# Substitutions at the interface of a nanobody and an Alteromonadales peptidase domain

The surface covered by this nanobody combines short stretches of strand with loops that present charged side chains, hydrophobic side chains and exposed backbone. It belongs to a peptidase S24/S26A/S26B/S26C domain-containing protein from Alteromonadales.

Target sequence: MLVDGDSMYPTLKNGAMIMVNKHFNGLSDGIYVMRHEQNLLVKRLQMLPNGIIKVKSDNALYEPWEINKENLDGTDIEIIGRVVWSGQRM

Starting nanobody sequence: QWQLVESGGGLVQAGGSLRLSCTASGFTVSSRNMGWYRQTAGNEREWVAFILRTGKLKYADSVKGRFTISRDNAKNTVYLQMNSLKPEDTAVYYCAAERYGSDTASWGQGTPVTVSS

Computed backbone of the complex, before any changes:
Amino acid sequence: MLVDGDSMYPTLKNGAMIMVNKHFNGLSDGIYVMRHEQNLLVKRLQMLPNGIIKVKSDNALYEPWEINKENLDGTDIEIIGRVVWSGQRM
Amino acid sequence: QWQLVESGGGLVQAGGSLRLSCTASGFTVSSRNMGWYRQTAGNEREWVAFILRTGKLKYADSVKGRFTISRDNAKNTVYLQMNSLKPEDTAVYYCAAERYGSDTASWGQGTPVTVSS
């Protein structure tokens, strides 16, 4: 799967190849592919107390935001899989 | 719909100065993280300077101390003051605005800057 965007720069550059595990067990801190409405995003998730997930971009241009695990079904957000490997052309 | 229009690029001698402007429409520049990027032929765009919604400023190491990002909320405009210009600053400069819920920014068309030695 190819990264489309720069929100995870410099960790993941635009056009980087990533491997995504769709069969992850529960959510833990890490980099994930998620869908927001019709858009696929790659973000760093941080698990916070009380079921809060902080959605972070490694590129400081992009503002972090939060979601609640209990309210995911009531949102346009779907967590697709965990990024387990990346490769980039030099 | 969001639009960003850059201006102020041109040809300048090394050691000279330019001020780039980015005027936004469709949103308020103080409501989004804003930034400048640049791109040379055959290379990826690289960040230059950000002005965050909070007013916090960030600069790439290659421009720190020479470039200043600022904004004028009344004119809905972000500026990049470029001083002590070097030939390696030659690039097309792009204004960028953060978009919530996206991995891509909104971009202007770019304004070319050429620094001759």
């Amino acid at each position: 799967m190819l990264v489309d965007g720069d929100s995870m720069y410099p960790t993941l550059k635009n056009g980087a190849m990533i491997m995504v595990n769709k069969h992850f067990n529960g959510l833990s801190d890490g980099i994930y592919v998620m869908r927001h409405e019709q858009n696929l995003l790659v973000k760093r998730l941080q698990m916070l107390p009380n079921g809060i997930i902080k959605v972070k971009s490694d590129n400081a241009l992009y503002e972090p935001w939060e979601i609640n695990k209990e309210n995911l079904d009531g949102t346009d957000i779907e967590i697709i899989g965990r990024v387990v490997w990346s490769g980039q052309r030099m | 719909q969001w639009q960003l229009v850059e201006s102020g690029g041109g040809l300048v001698q090394a050691g000279g100065s330019l001020r780039l402007s980015c005027t936004a429409s469709g949103f308020t520049v103080s409501s989004r993280n804003m930034g400048w990027y640049r791109q040379t032929a055959g290379n990826e765009r690289e960040w230059v300077a950000f002005i965050l919604r909070t007013g916090k400023l960030k600069y790439a190491d290659s421009v720190k101390g020479r470039f200043t990002i600022s904004r004028d909320n009344a004119k809905n405009t972000v500026y990049l003051q470029m001083n002590s210009l070097k030939p390696e600053d030659t690039a097309v400069y792009y204004c960028a605005a953060e978009r919530y819920g996206s991995d891509t920014a909104s971009w202007g068309q770019g304004t070319p800057v050429t620094v001759s030695s």

All structures and effects on binding are computed, so they are plausible estimates and not measurements. Numbering is sequential along each chain, and residues belong to the binder unless marked as the target's.

In the starting model, N33, Y37, F50 and E98 surround target L61. K58 rests against target A60, R53 forms a salt bridge with target E63, and D103 in CDR3 reaches target S7 and K43. Each trial is compared with the parent sequence, the best design up to that point.

## Trial 1: F to Y at position 50, D to L at position 103

Given Y50 and L103 together, the binder is predicted to bind far worse. In the parent sequence, D103 hydrogen-bonds to target S7 and the backbone of target V42, and pairs with the charge of target K43. A leucine side chain can do none of this, although the variant has no reliable pose and the two substitutions cannot be separated here.

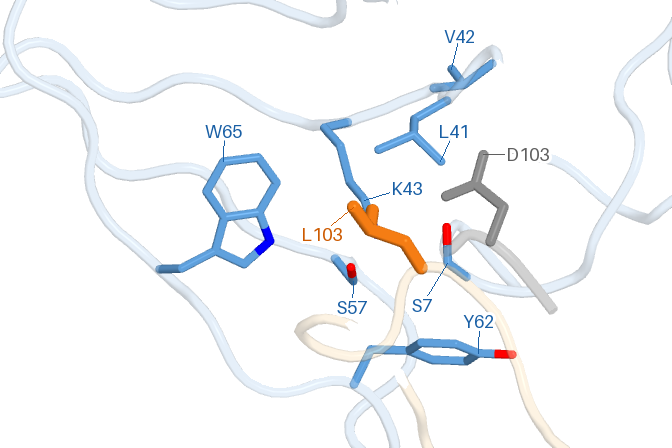
D to L at position 103, overlaid on the parent pose near target S7, V42 and K43, with the old side chain gray, the new one orange and target residues blue. These views use one predicted model apiece and draw its polar contacts as dashes; the discussion ignores those that don't recur across predictions.

## Trial 2: N to W at position 33, E to W at position 98

The two tryptophans are flagged for a large predicted loss of affinity. N33 and E98 hydrogen-bond to the backbone of target L61 and E63, respectively, and the variant cannot be placed with confidence. Two bulky rings probably fit poorly where smaller polar groups approach the target backbone.

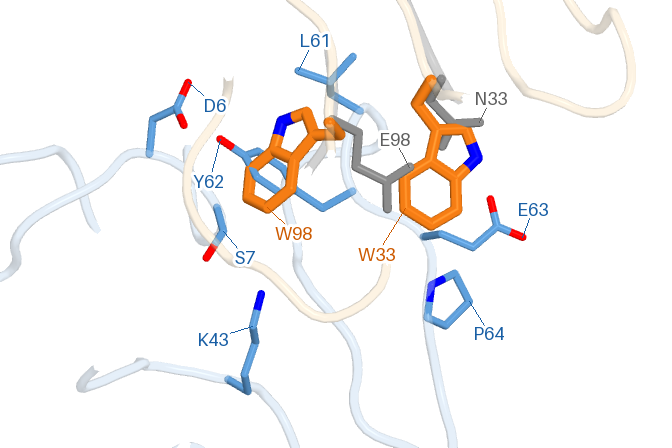
N to W at position 33 and E to W at position 98, overlaid on the parent pose near target L61, Y62 and E63.

## Trial 3: F to R at position 50, K to V at position 58

With R50 and V58, the modelled binder appears to hold the target far less tightly. F50 covers target A60 and L61, with K58 also against target A60. A charged replacement for the ring and a shorter neighbour may spoil this nonpolar packing, but no dependable pose shows how.

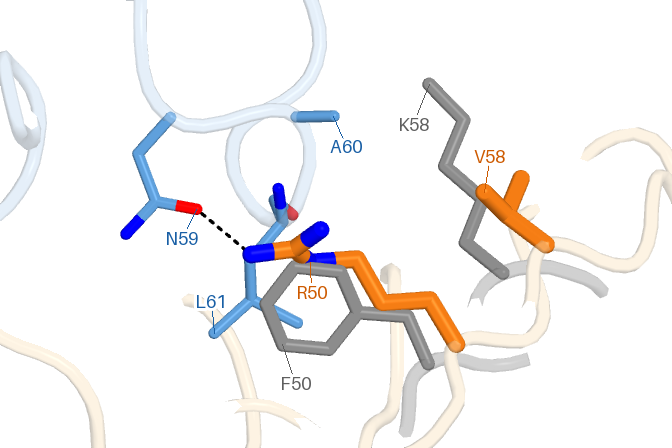
F to R at position 50 and K to V at position 58, with target N59, A60 and L61.

## Trial 4: A to P at position 105

A to P at position 105 greatly strengthens predicted binding. A105 makes a backbone hydrogen bond to target Y62, whereas P105 lies against target L61. Elsewhere, framework E44 gains a hydrogen bond to target N14. The proline ring plausibly helps enclose the leucine while stiffening CDR3. This variant becomes the parent sequence.

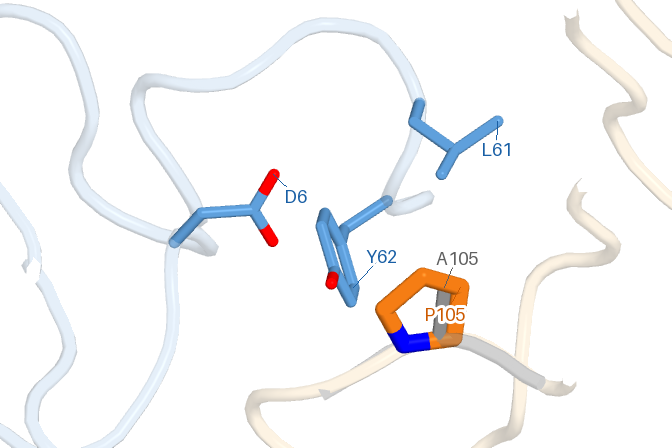
A to P at position 105, with target D6, L61 and Y62.

## Trial 5: S to I at position 102

As for S to I at position 102, the binder is expected to bind about as well as before. Serine only grazes target L41, K43 and Y62, and isoleucine likewise skims target N39, L41 and Y62. The added hydrophobic surface apparently finds little to cover, and S102 stays.

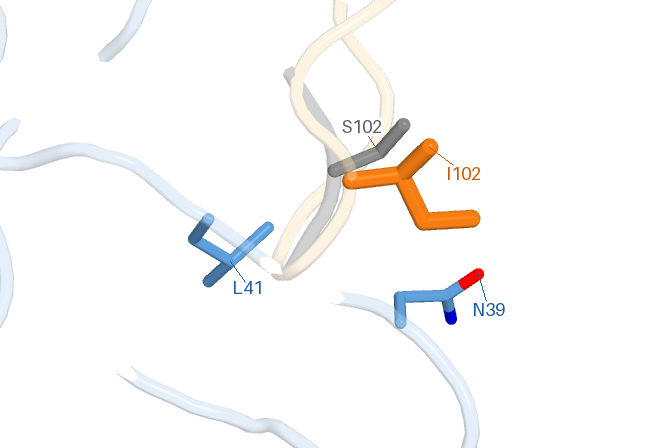
S to I at position 102, with target N39 and L41.

## Trial 6: N to R at position 33

The prediction for N to R at position 33 points to a large loss of affinity. N33 in CDR1 sits against target L61 and hydrogen-bonds to its backbone, while the variant has no convincing pose. Arginine also donates hydrogen bonds, but is probably too long to do so here.

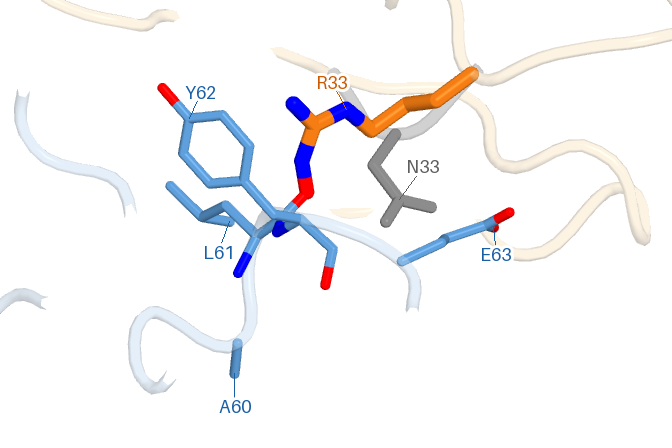
N to R at position 33, with target A60, L61, Y62 and E63.

## Trial 7: T to V at position 104, P to F at position 105

With V104 and F105, the binder appears far less tightly bound in the model. T104 only brushes target D4, G5 and Y62, whereas P105 fits against target L61. Losing the compact proline is the likelier cause, though the paired change and the lack of a reliable pose leave this open.

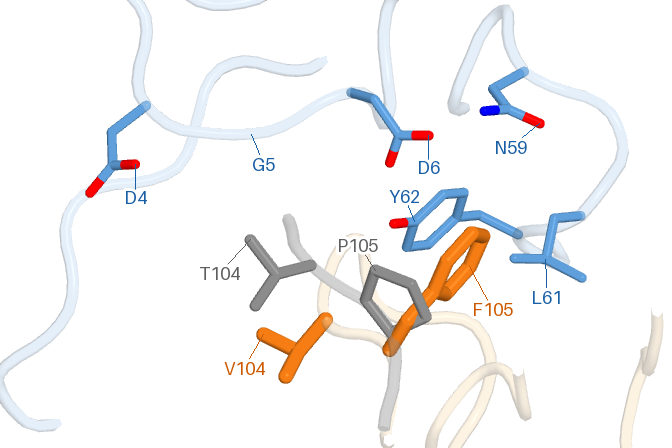
T to V at position 104 and P to F at position 105, overlaid on the parent pose near target D4, G5, L61 and Y62.

## Trial 8: F to Y at position 50

F to Y at position 50 leaves predicted binding essentially unchanged. Both rings cover target N59, A60 and L61. Tyrosine adds a hydrogen bond to target N59, which may merely repay the cost of removing water from its hydroxyl. F50 is retained. This tolerance suggests that L103 caused the loss in trial 1, although the parent sequence differs.

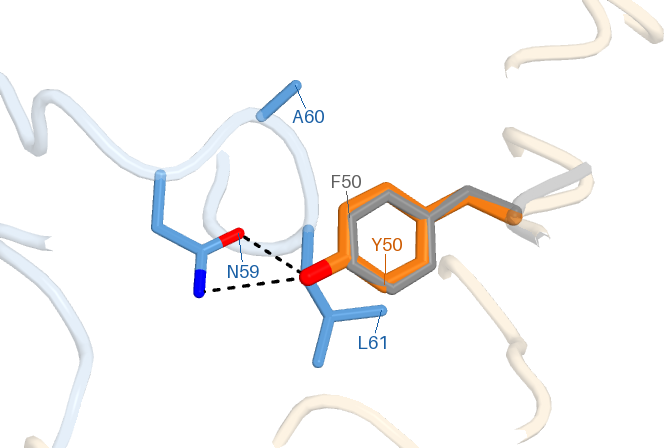
F to Y at position 50, with target N59, A60 and L61.

## Trial 9: N to M at position 33

After N to M at position 33, predicted binding ends up far worse. The variant has no trustworthy pose, and methionine lacks an amide to hydrogen-bond with the backbone of target L61. Together with the arginine and tryptophan variants, this suggests that the position needs a short polar side chain.

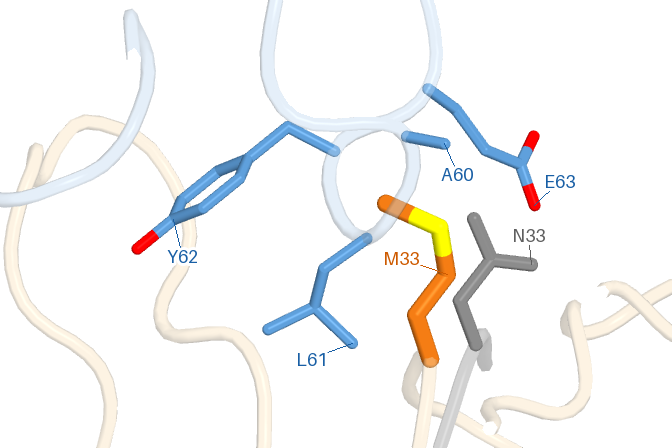
N to M at position 33, with target A60, L61, Y62 and E63.

## Trial 10: Y to K at position 100, G to A at position 101

K100 with A101 is flagged for a predicted gain in affinity. Y100 scarcely reaches target E63, but K100 forms a salt bridge with it. G101 has only marginal contact with target H36, N39 and L41, while A101 nestles against target H36 and W65. In addition, Y37 gains packing against target D6, and the backbone of S102 hydrogen-bonds to target K43.

A positive charge suits the acidic loop residue and a methyl group suits the two rings, so either substitution or both could be responsible. Both join P105 in the parent sequence.

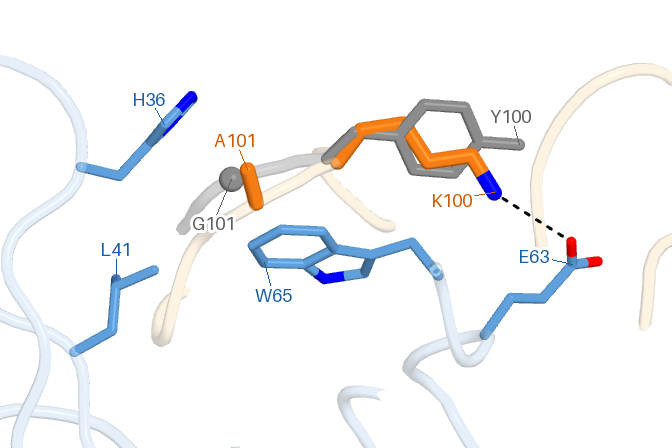
Y to K at position 100 and G to A at position 101, with target H36, L41, E63 and W65.

## Trial 11: G to N at position 35

With G to N at position 35, the binder is predicted to bind far less tightly. G35 lies just within reach of target L61, and the variant yields no credible pose. Glycine may matter for the space it leaves, so that an added side chain crowds the leucine or the binder residues around it.

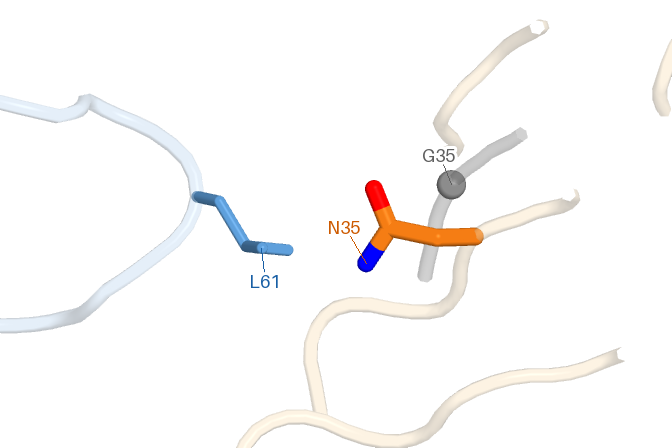
G to N at position 35, with target L61.

## Trial 12: L to I at position 52, E to H at position 98

Introducing I52 and H98 greatly weakens computed binding. Position 52 remains peripheral with either side chain. H98 still lies against target L61 and Y62, but loses the packing and hydrogen bond that E98 makes with target E63, the latter to its backbone. N33 and Y37 also lose their packing against target L61, as does W47 against target Y9.

Neither relief of the like-charge pairing with target E63 nor new contacts between K100 and target W65 compensate. E98 may help seat the whole interface, although its effect is not isolated.

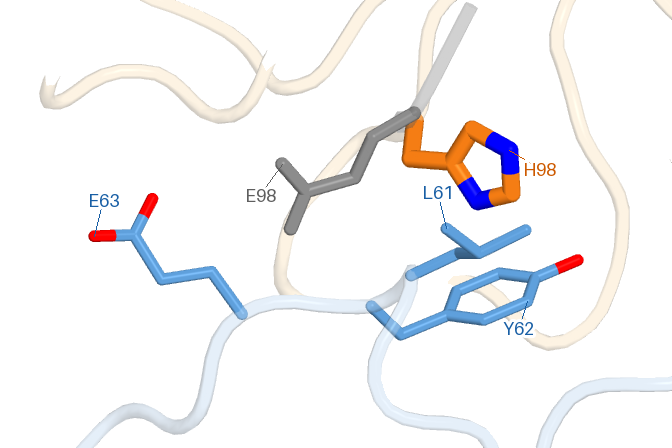
E to H at position 98, with target L61, Y62 and E63.

## Trial 13: F to S at position 50, D to V at position 103

As for S50 with V103, the binder is expected to bind far worse. No reliable pose emerges, but either change could be costly. Serine lacks the ring that covers target N59, A60 and L61, and valine cannot reproduce the polar side-chain contacts of D103 with target S7, V42 and K43.

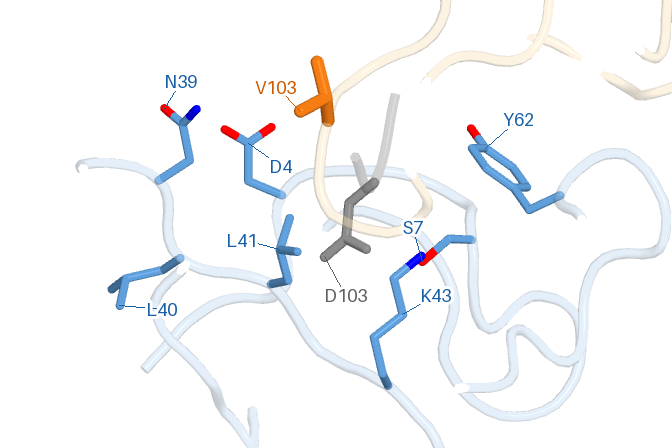
D to V at position 103, overlaid on the parent pose near target S7, L41 and K43.

## Trial 14: R to A at position 53, S to Y at position 102

The prediction for A53 with Y102 signals a loss of affinity. A53 gives up the salt bridge to target E63 and makes no steady contact, while Y102 keeps the backbone hydrogen bond to target K43. New hydrogen bonds, from N33 to target E63 and from the A101 backbone to target H36, do not make up the difference. The missing salt bridge is a plausible cause, but a cost from tyrosine cannot be excluded.

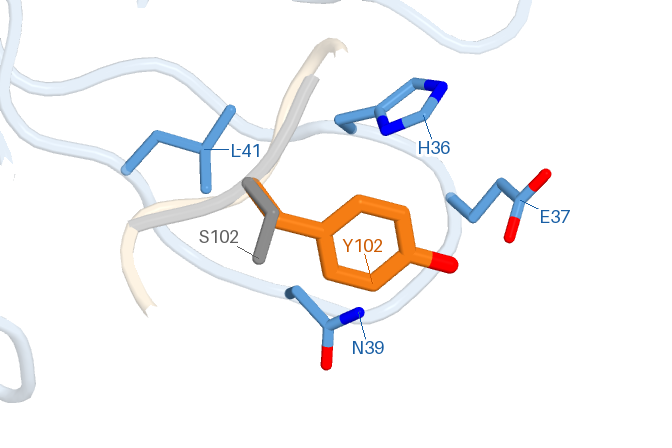
S to Y at position 102, with target H36, E37, N39 and L41.

## Trial 15: G to Q at position 35, D to L at position 103

With Q35 and L103, the modelled binder appears to bind far less tightly. Its placement is uncertain, but glutamine probably crowds the space beside target L61, and leucine removes the charge that pairs with target K43. Either could account for the loss.

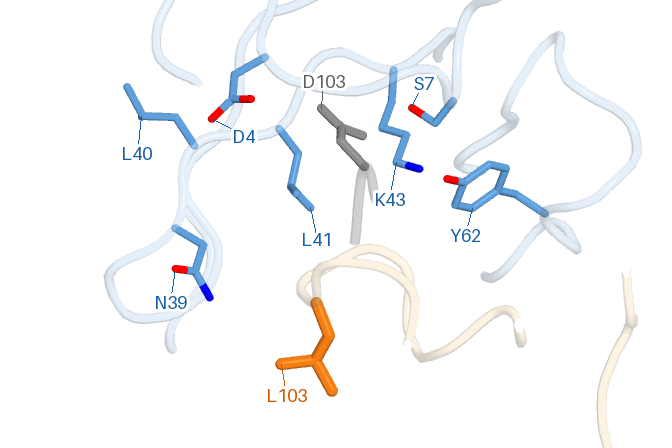
D to L at position 103, overlaid on the parent pose near target S7, L41 and K43.

## Trial 16: F to W at position 50, P to F at position 105

Combining W50 and F105 greatly weakens predicted binding. F50 and P105 both touch target L61, so enlarging them together may overfill the space around it. Without a dependable pose, that remains an inference.

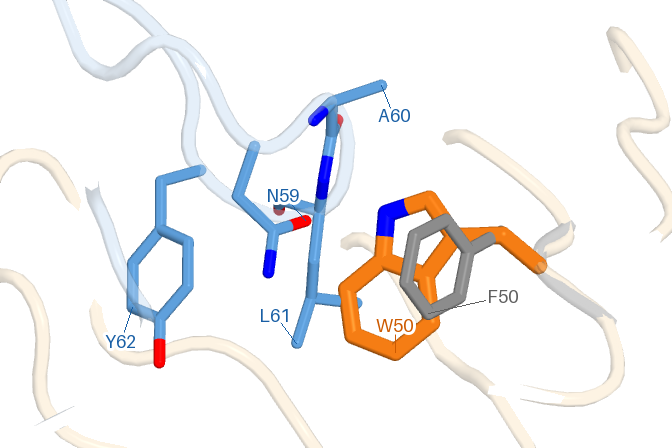
F to W at position 50, overlaid on the parent pose near target N59, A60 and L61.

## The resulting design and what the target favors

The best design is that of trial 10, which is predicted to bind far better than the start. It carries Y to K at position 100, G to A at position 101 and A to P at position 105.

Final sequence: QWQLVESGGGLVQAGGSLRLSCTASGFTVSSRNMGWYRQTAGNEREWVAFILRTGKLKYADSVKGRFTISRDNAKNTVYLQMNSLKPEDTAVYYCAAERKASDTPSWGQGTPVTVSS

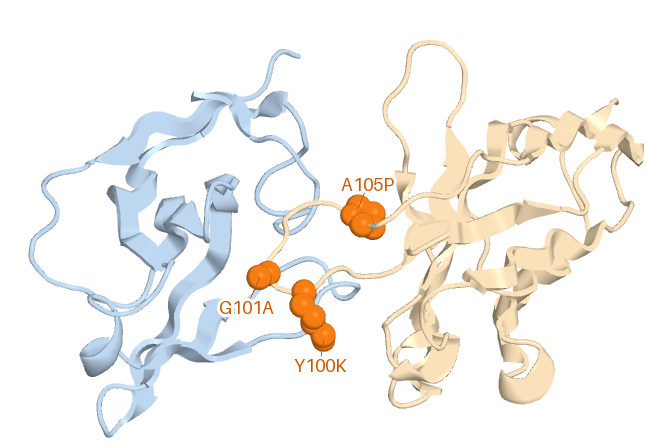
The final complex, with the target pale blue, the binder pale orange and side chains that differ from the start as orange spheres.

The predictions favor a close enclosure of target L61, with a short polar N33, no side chain at position 35, aromatic Y37, F or Y at position 50, and a compact P105. They also favor a polar anchor at D103 against target S7, V42 and K43. Target E63 is best met by positive charges at positions 53 and 100, with E98 bonding to its backbone, while a small nonpolar A101 suits target H36 and W65.

The changes to avoid, on these predictions, are longer side chains at positions 33 and 35 and, judging from paired substitutions, hydrophobic replacements for D103, loss of E98 or R53, and non-aromatic or bulkier residues in place of F50 and P105, respectively. Extra hydrophobic bulk at position 102 offers no predicted benefit.